The target is the nucleotide exchange factor GrpE from Anaerococcus vaginalis.

Target sequence: MDLDLNENLEERLVRIQNGLDSLNSLFQRRLLNDKAKNKMIMDIENYLDKREKIDSGIAFTHLFKELLLALDSIMMLDLSESEKEALVGPILEVMYRRGLKECPNNEKFNPTFDEITGVVPISKTDNVENVVYEIVQKGYVLGDTVLRTRRVIVSKDNGE

Starting minibinder sequence: MEDLDFLKALAELLAKAMRRLGARAPPTKNSKDRRRYQRWIRFFKRIKARNFPEFDEIEAEED

None of these binders has been made or assayed, and every structure and binding effect is a prediction.

Trial 1 changes the binder with p.Glu2Tyr, p.Gly22Gln, p.Arg46Tyr and p.Phe55Asn. Arg46 grazes target Glu66, and the other three make no steady contact. The set is predicted to be strongly harmful, so the starting design remains the incumbent, the best so far. The variant has no reliable placement on the target, and the old contacts do not explain why.

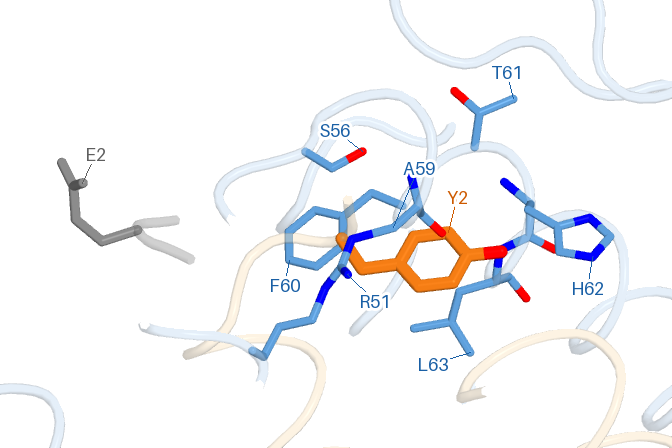
The binder's p.Glu2Tyr, with the old side chain gray, the new one orange, and target residues including Phe60 and Leu63 blue. In every panel, a dashed line is a polar contact in that particular model; the description keeps to bonds found in a majority of the models.

Trial 2 tries p.Glu2Phe, p.Ala15Tyr, p.Arg50Leu and p.Glu59Asn. Only Arg50 reaches the target, brushing its His62 and Glu66. The result is computed to be highly unfavorable, again without a dependable binding position. Both trials put a ring at binder position 2, but the accompanying changes prevent assigning blame.

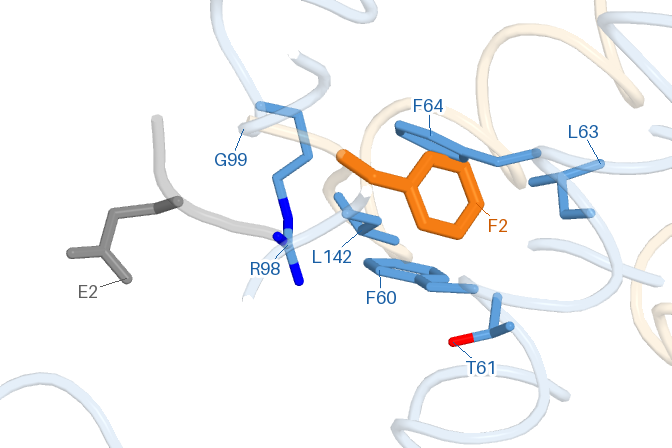
The binder's p.Glu2Phe, with target Phe60, Phe64 and Arg98.

Trial 3 makes one change, p.Phe43Arg, where a ring on the binder's second helix rests against target Leu69 and Ala70. It is predicted to be helpful, and the variant becomes the incumbent. Arg43 keeps both contacts and hydrogen-bonds to target Ser73. As the binder shifts, its Leu10 meets target Leu63 and its Arg24 meets target Leu79. Arginine probably suits this spot because its long stem can pack while its tip reaches a polar partner.

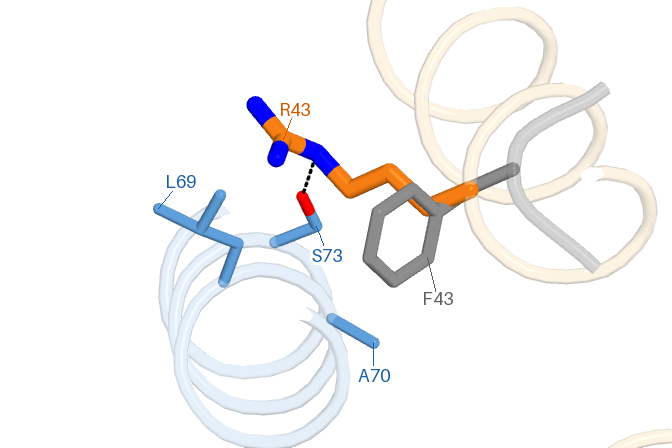
The binder's p.Phe43Arg, with target Leu69, Ala70 and Ser73.

Trial 4 combines p.Arg20Ala, p.Leu21Phe, p.Arg50Lys and p.Glu54Gln. Arg20 and Leu21 lie against target Leu87, Arg50 forms a salt bridge with target Glu66, and Glu54 touches target Asp43. Together the changes are predicted to be harmful. Phe21 spreads across target Leu77, Leu79 and Leu87, but the other three positions lose contact, and binder Arg24 leaves target Leu79. Those losses may outweigh the ring's gains. Notice that lysine keeps arginine's charge without keeping its salt bridge.

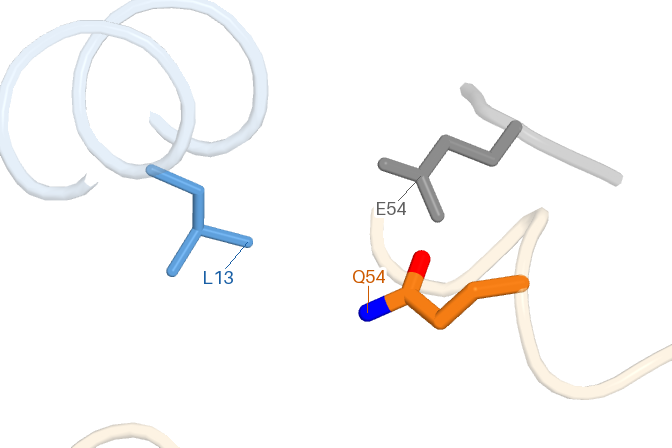
The binder's p.Glu54Gln, with target Leu13.

Trial 5 introduces p.Ala17Gln, p.Arg24Lys, p.Arg46Gln and p.Ile58Leu. Arg24 touches target Leu79 and pairs with target Glu83, while Ala17, Arg46 and Ile58 only skim target Leu87, Glu66 and Arg30, respectively. The combination is computed to be unfavorable. Lys24 preserves the salt bridge, and Gln17 hydrogen-bonds to the target backbone at Ala86 and Leu87. However, binder Met1 leaves target Arg97 and binder Phe6 leaves target Met95. Accommodating a longer residue at 17 may loosen the start of the binder's first helix.

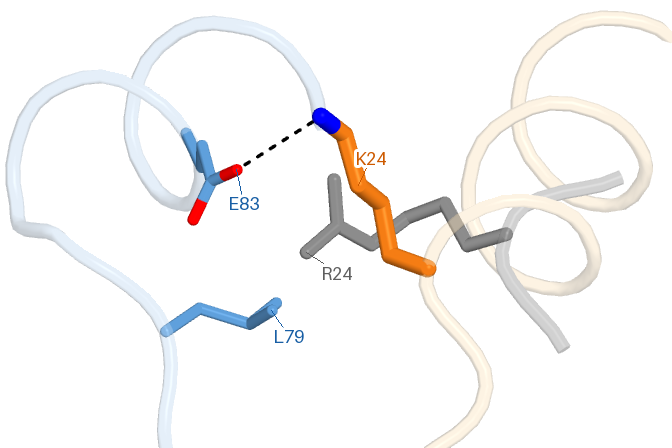
The binder's p.Arg24Lys, with target Leu79 and Glu83.

Trial 6 brings p.Met1Gln, p.Leu4Glu, p.Leu14Thr and p.Arg19Lys. Met1 packs against target Arg97 and shares a backbone hydrogen bond with it. Leu4 has no steady partner, Leu14 lightly touches target Leu67 and Ile91, and Arg19 grazes target Asn24. This set is predicted to be harmful. Gln1 lets go of the target, binder Phe6 loses target Met95, and Thr14 stays in marginal contact. Replacing three hydrophobic side chains with polar ones plausibly weakens packing.

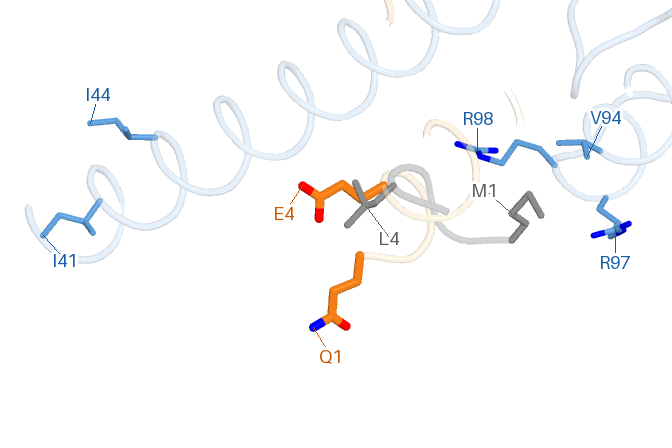
The binder's p.Leu4Glu and p.Met1Gln, with target Val94, Arg97 and Arg98.

In trial 7 the changes are p.Asp3Tyr, p.Leu14Gln, p.Ala15Leu and p.Tyr37Ala. Asp3 touches target Phe60 and forms a salt bridge with target Arg98, and Tyr37 rests on target Leu77. Leu14 skims target Leu67 and Ile91, and Ala15 skims target Asn24. The outcome is computed to be strongly unfavorable, with no trustworthy docking position. Removing a charge pair and an aromatic contact together could be responsible, as could the polar residue at 14.

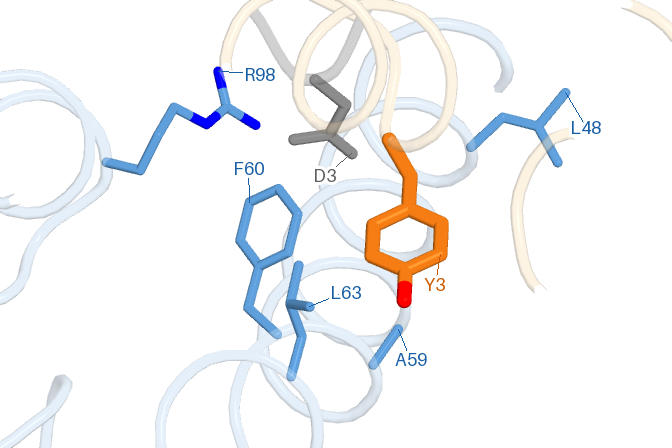
The binder's p.Asp3Tyr, with target Phe60 and Arg98.

Trial 8 tests p.Arg36Leu, p.Ile41Val, p.Phe55Trp and p.Glu62Tyr. Arg36 lies against target Met76, Ile41 brushes target Ile16, and the other two have no steady contact. The changes are predicted to be harmless but offer no clear gain, so the incumbent stays. Leu36 still packs against target Met76, suggesting that this contact needs no charge. Binder Tyr62 finds target Leu26, perhaps offsetting the lost salt bridge between binder Arg50 and target Glu66.

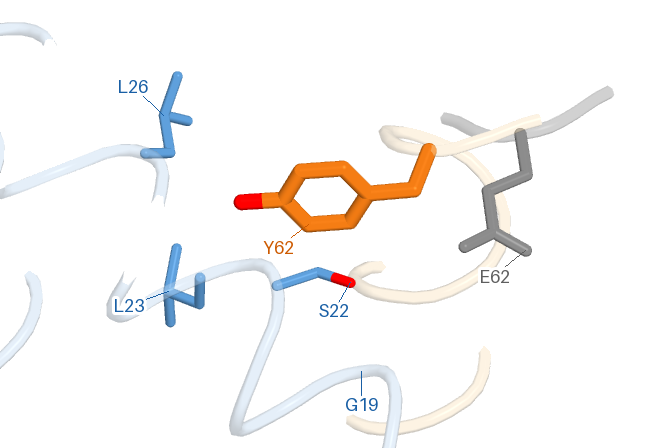
The binder's p.Glu62Tyr, with target Leu23 and Leu26.

Trial 9 applies p.Met1Phe, p.Leu13His, p.Arg36Met and p.Pro53Ala. Leu13 nestles among target Pro90, Ile91 and Val94, while Met1, Arg36 and Pro53 contact target Arg97, Met76 and Tyr47, respectively. The package is predicted to be harmful. Met36 keeps its partner, but Phe1 and Ala53 lose theirs, and His13 retains only target Pro90. A polar ring is probably a poor substitute for leucine on this greasy patch, though it is not tested alone.

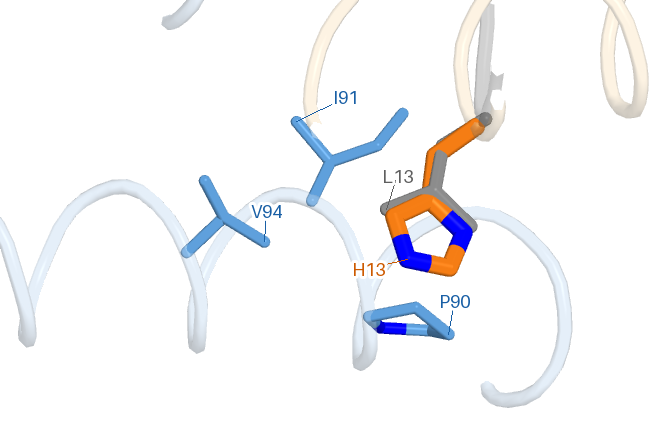
The binder's p.Leu13His, with target Pro90, Ile91 and Val94.

Trial 10 joins p.Arg20Trp, p.Asp33Arg, p.Trp40Arg and p.Asn51His. Arg20 contacts target Leu87, Asp33 sits near the like-charged target Asp78, Trp40 grazes target Ile74, and Asn51 touches target Leu63. The result is computed to be highly favorable, and all four changes pass into the new incumbent.

Trp20 covers target Leu79, Glu83 and Leu87, and Arg33 turns a likely repulsion into a salt bridge with target Asp78. Arg40 lies along target Ser73, Ile74 and Leu77, hydrogen-bonding to the Ser73 backbone. His51 packs against target His62 and Leu63 and hydrogen-bonds to target Glu66. Better charge matching and broader packing probably both contribute, although no single change can be credited. The gain comes despite binder Met1 losing its backbone hydrogen bond and binder Phe6 losing target Met95, so neither contact seems essential.

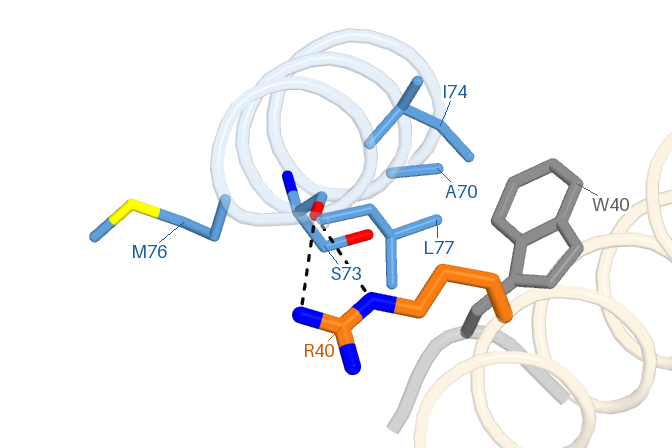
The binder's p.Trp40Arg, with target Ser73, Ile74 and Leu77.

Trial 11 isolates p.Leu14Thr, at a leucine that now packs against target Leu67. The change is predicted to be very harmful. Thr14 only skims target Leu67 and Ile91. Contacts also rearrange elsewhere, with binder Leu21 trading target Ile74 for Leu87 and binder Tyr37 losing target Leu79. Threonine is shorter, more polar and less suited to a helix, so it likely fills this hydrophobic space poorly. It may also have contributed to the setback in trial 6.

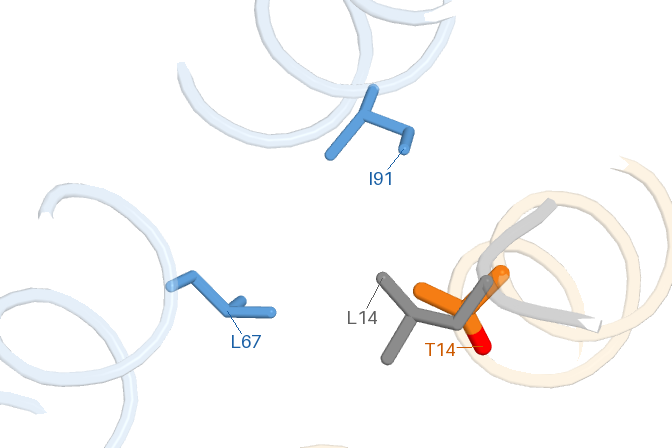
The binder's p.Leu14Thr, with target Leu67 and Ile91.

Trial 12 consists of p.Leu7Phe, p.Leu14Tyr, p.His51Tyr and p.Phe52Trp. Leu7 touches target Phe60, Leu14 touches target Leu67, and Phe52 touches target Leu63. His51 engages target His62, Leu63 and Glu66. These changes are computed to be strongly unfavorable. Tyr14 keeps its partner and Tyr51 keeps the hydrogen bond, but Phe7 moves to target Leu63, which Trp52 now scarcely reaches. Four larger side chains may crowd the interface and push the binder out of position.

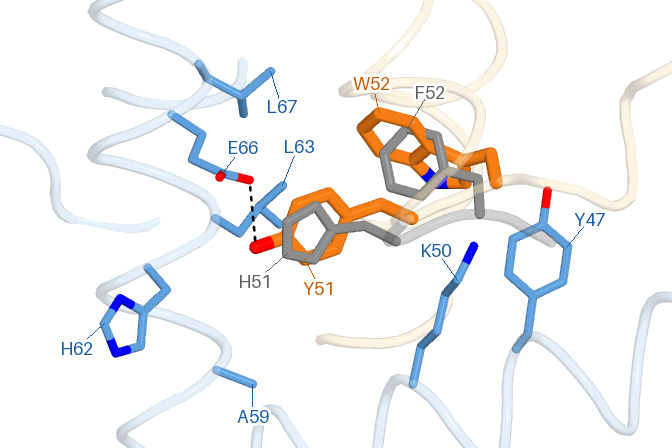
The binder's p.His51Tyr and p.Phe52Trp, with target His62, Leu63 and Glu66.

Trial 13 makes the single change p.Ala17Ile, at a residue in faint contact with target Leu87. It is predicted to be severely harmful. Ile17 packs against target Ile74 and Ile91, but the binder moves, and its Leu21 and Arg40 both lose target Ile74. The branched side chain seems to act as a wedge, making contacts at its neighbors' expense.

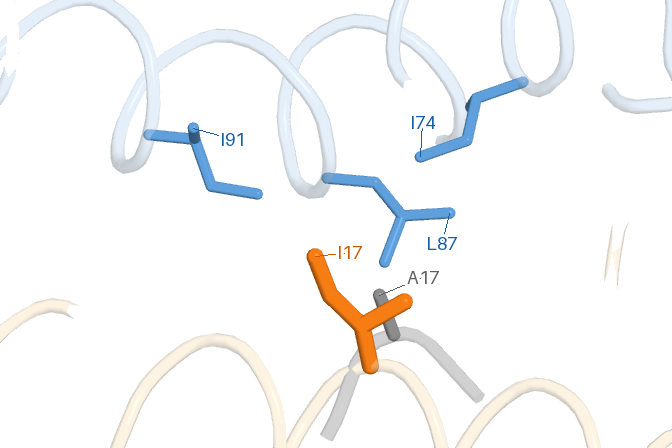
The binder's p.Ala17Ile, with target Ile74, Leu87 and Ile91.

Trial 14 groups p.Asp3Glu, p.Leu7Ala, p.Ala17Tyr and p.Tyr37Phe. Asp3 engages target Ser56, Phe60 and Arg98, and Leu7 also touches that Phe60. Ala17 grazes target Leu87, and Tyr37 covers target Leu77 and Leu79. The group is computed to be highly unfavorable. Phe37 keeps both partners, Glu3 pairs with target Arg51 and Arg98, and Tyr17 hydrogen-bonds to the backbone of target Leu87. Yet positions 3 and 7 abandon target Phe60, binder Leu10 loses target Leu67, and binder Leu13 loses target Val94. Bulk at 17 may again disturb the first helix, with the shortened residue at 7 adding to the cost.

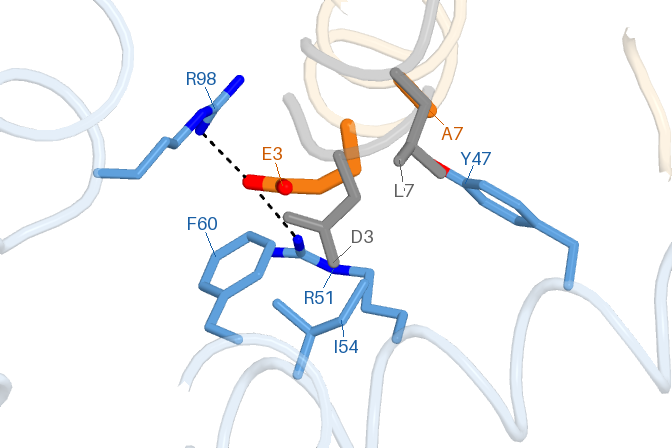
The binder's p.Asp3Glu and p.Leu7Ala, with target Arg51, Phe60 and Arg98.

Trial 15 carries p.Ala9Glu, p.Arg24Leu, p.Phe44Leu and p.Lys48Ile. Ala9 touches target Val94, Arg24 pairs with target Glu83, Phe44 rests on target Ala70 and Ile74, and Lys48 has no steady partner. The set is predicted to be helpful and becomes the incumbent. Glu9 keeps target Val94 and adds a salt bridge with target Arg97, while Leu24 gives up a charge pair to pack against target Leu79. Leu44 only brushes the old partners, and Ile48 makes no contact. The new salt bridge and hydrophobic contact are plausible sources of the gain, but their shares cannot be separated.

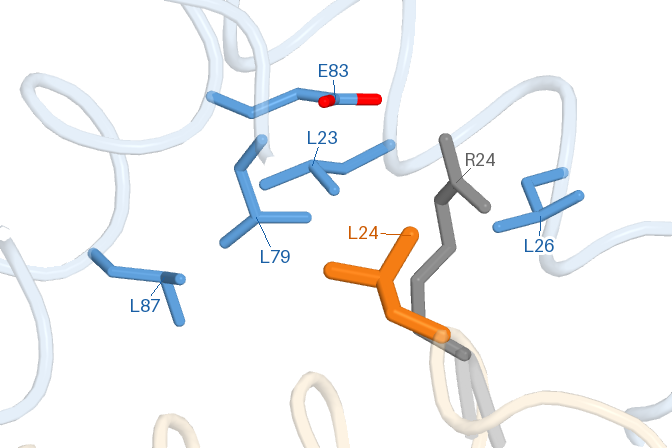
The binder's p.Arg24Leu, with target Leu79, Glu83 and Leu87.

Trial 16 makes p.Phe6Gly, p.Leu10Tyr, p.Ala23Glu and p.Ile47Tyr. Phe6 sits among target Phe60, Phe64, Val94 and Arg98. Leu10 contacts target Leu63 and Leu67, Ile47 contacts target Glu66 and Leu67, and Ala23 has no steady contact. The effect is computed to be strongly unfavorable, and the binder cannot be placed with confidence. Glycine at 6 is a natural suspect, since it removes a well-surrounded ring and tends to destabilize helices, but two added tyrosines could also crowd the site.

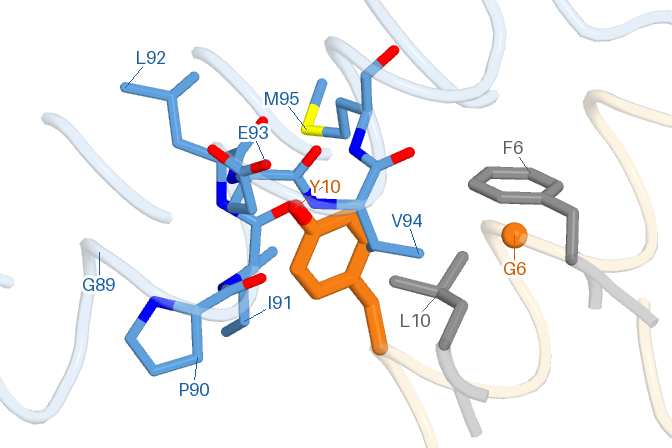
The binder's p.Leu10Tyr and p.Phe6Gly, with target Ile91, Val94 and Met95.

Trial 17 tests p.Ala23Gly alone, at a first-helix position with no steady target contact. The change is predicted to be very harmful. Gly23 makes no contact either, but the binder shifts, and its Leu10, Leu21 and Arg33 lose target Leu63, Ile74 and Asp78, respectively. The cause is presumably indirect: alanine supports a helix better than glycine, and this helix positions much of the interface.

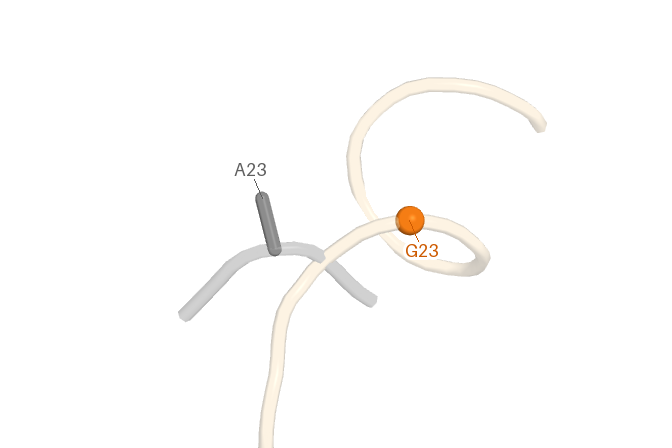
The binder's p.Ala23Gly, with no target residue near enough to draw.

Trial 18 combines p.Leu10Phe, p.Ala23Ile, p.Arg40Lys and p.Phe55Leu. Leu10 touches target Leu63 and Leu67, while Arg40 lies along target Ser73, Ile74 and Leu77 and bonds to the Ser73 backbone. The other two have no steady partners. The combination is computed to be highly unfavorable. Phe10 adds target Phe64, Val94 and Met95, Lys40 keeps its packing and still hydrogen-bonds to target Ser73, and binder Asp3 loses target Phe60. These contacts do not readily explain so large a drop. Crowding at 10 or the loss of alanine at 23 may be involved.

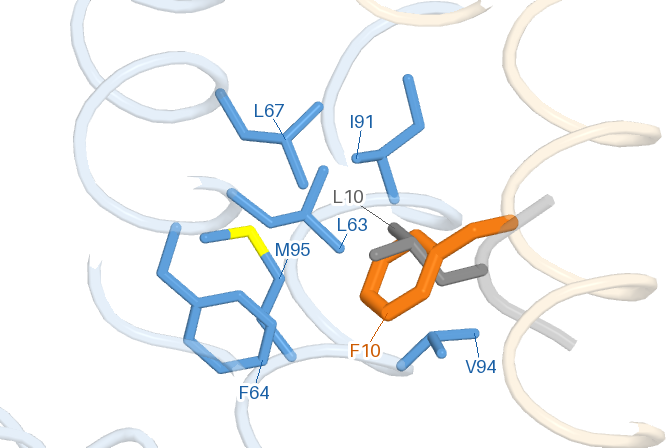
The binder's p.Leu10Phe, with target Leu63, Phe64, Leu67, Val94 and Met95.

The best design overall is the trial 15 variant, which carries the changes from trials 3, 10 and 15. It is predicted to bind far better than the starting design, with a confidently modelled interface.

Final sequence: MEDLDFLKELAELLAKAMRWLGALAPPTKNSKRRRRYQRRIRRLKRIIARHFPEFDEIEAEED

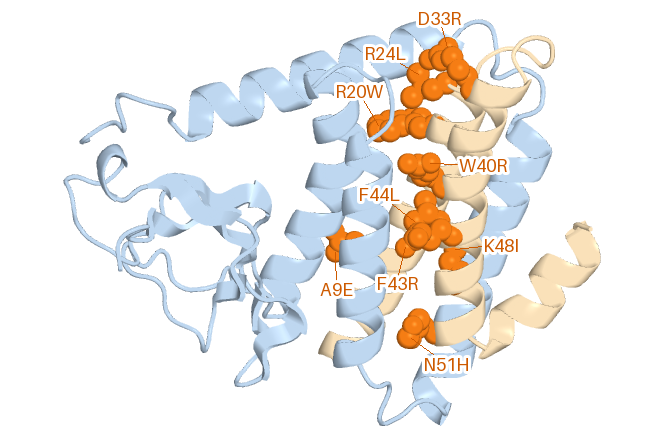
The final complex, with the target pale blue, the binder pale orange and side chains that differ from the start as orange spheres.

For this target, the predictions favor a closely fitted hydrophobic face on the binder's first helix. Phe6 supplies a ring against target Phe60, Phe64 and Val94, and leucines at 7, 10, 13 and 14 cover target Phe60, Leu63, Leu67, Pro90, Ile91 and Val94. Binder Trp20, Leu21, Leu24 and Tyr37 extend that packing to the patch around target Leu77, Leu79 and Leu87.

Around this core, the predictions favor complementary charges and hydrogen bonds. Acidic residues at binder positions 3 and 9 meet target Arg98 and Arg97, and arginines at 33 and 50 meet target Asp78 and Glu66. Binder Arg40 bonds to the target's Ser73 backbone, and His51 to its Glu66, beside which binder Ile47 packs. Arginine is also preferred to phenylalanine at binder position 43, although it ends up simply resting on target Ala70.

The clearest things to avoid, each computed to be unfavorable on its own, are threonine at binder position 14, isoleucine at 17 and glycine at 23. Every tested replacement of those residues belongs to a losing design, as do rings at 10, so the predictions favor keeping leucine at 10 and 14 and alanine at 17 and 23, even where a larger side chain offers more contacts.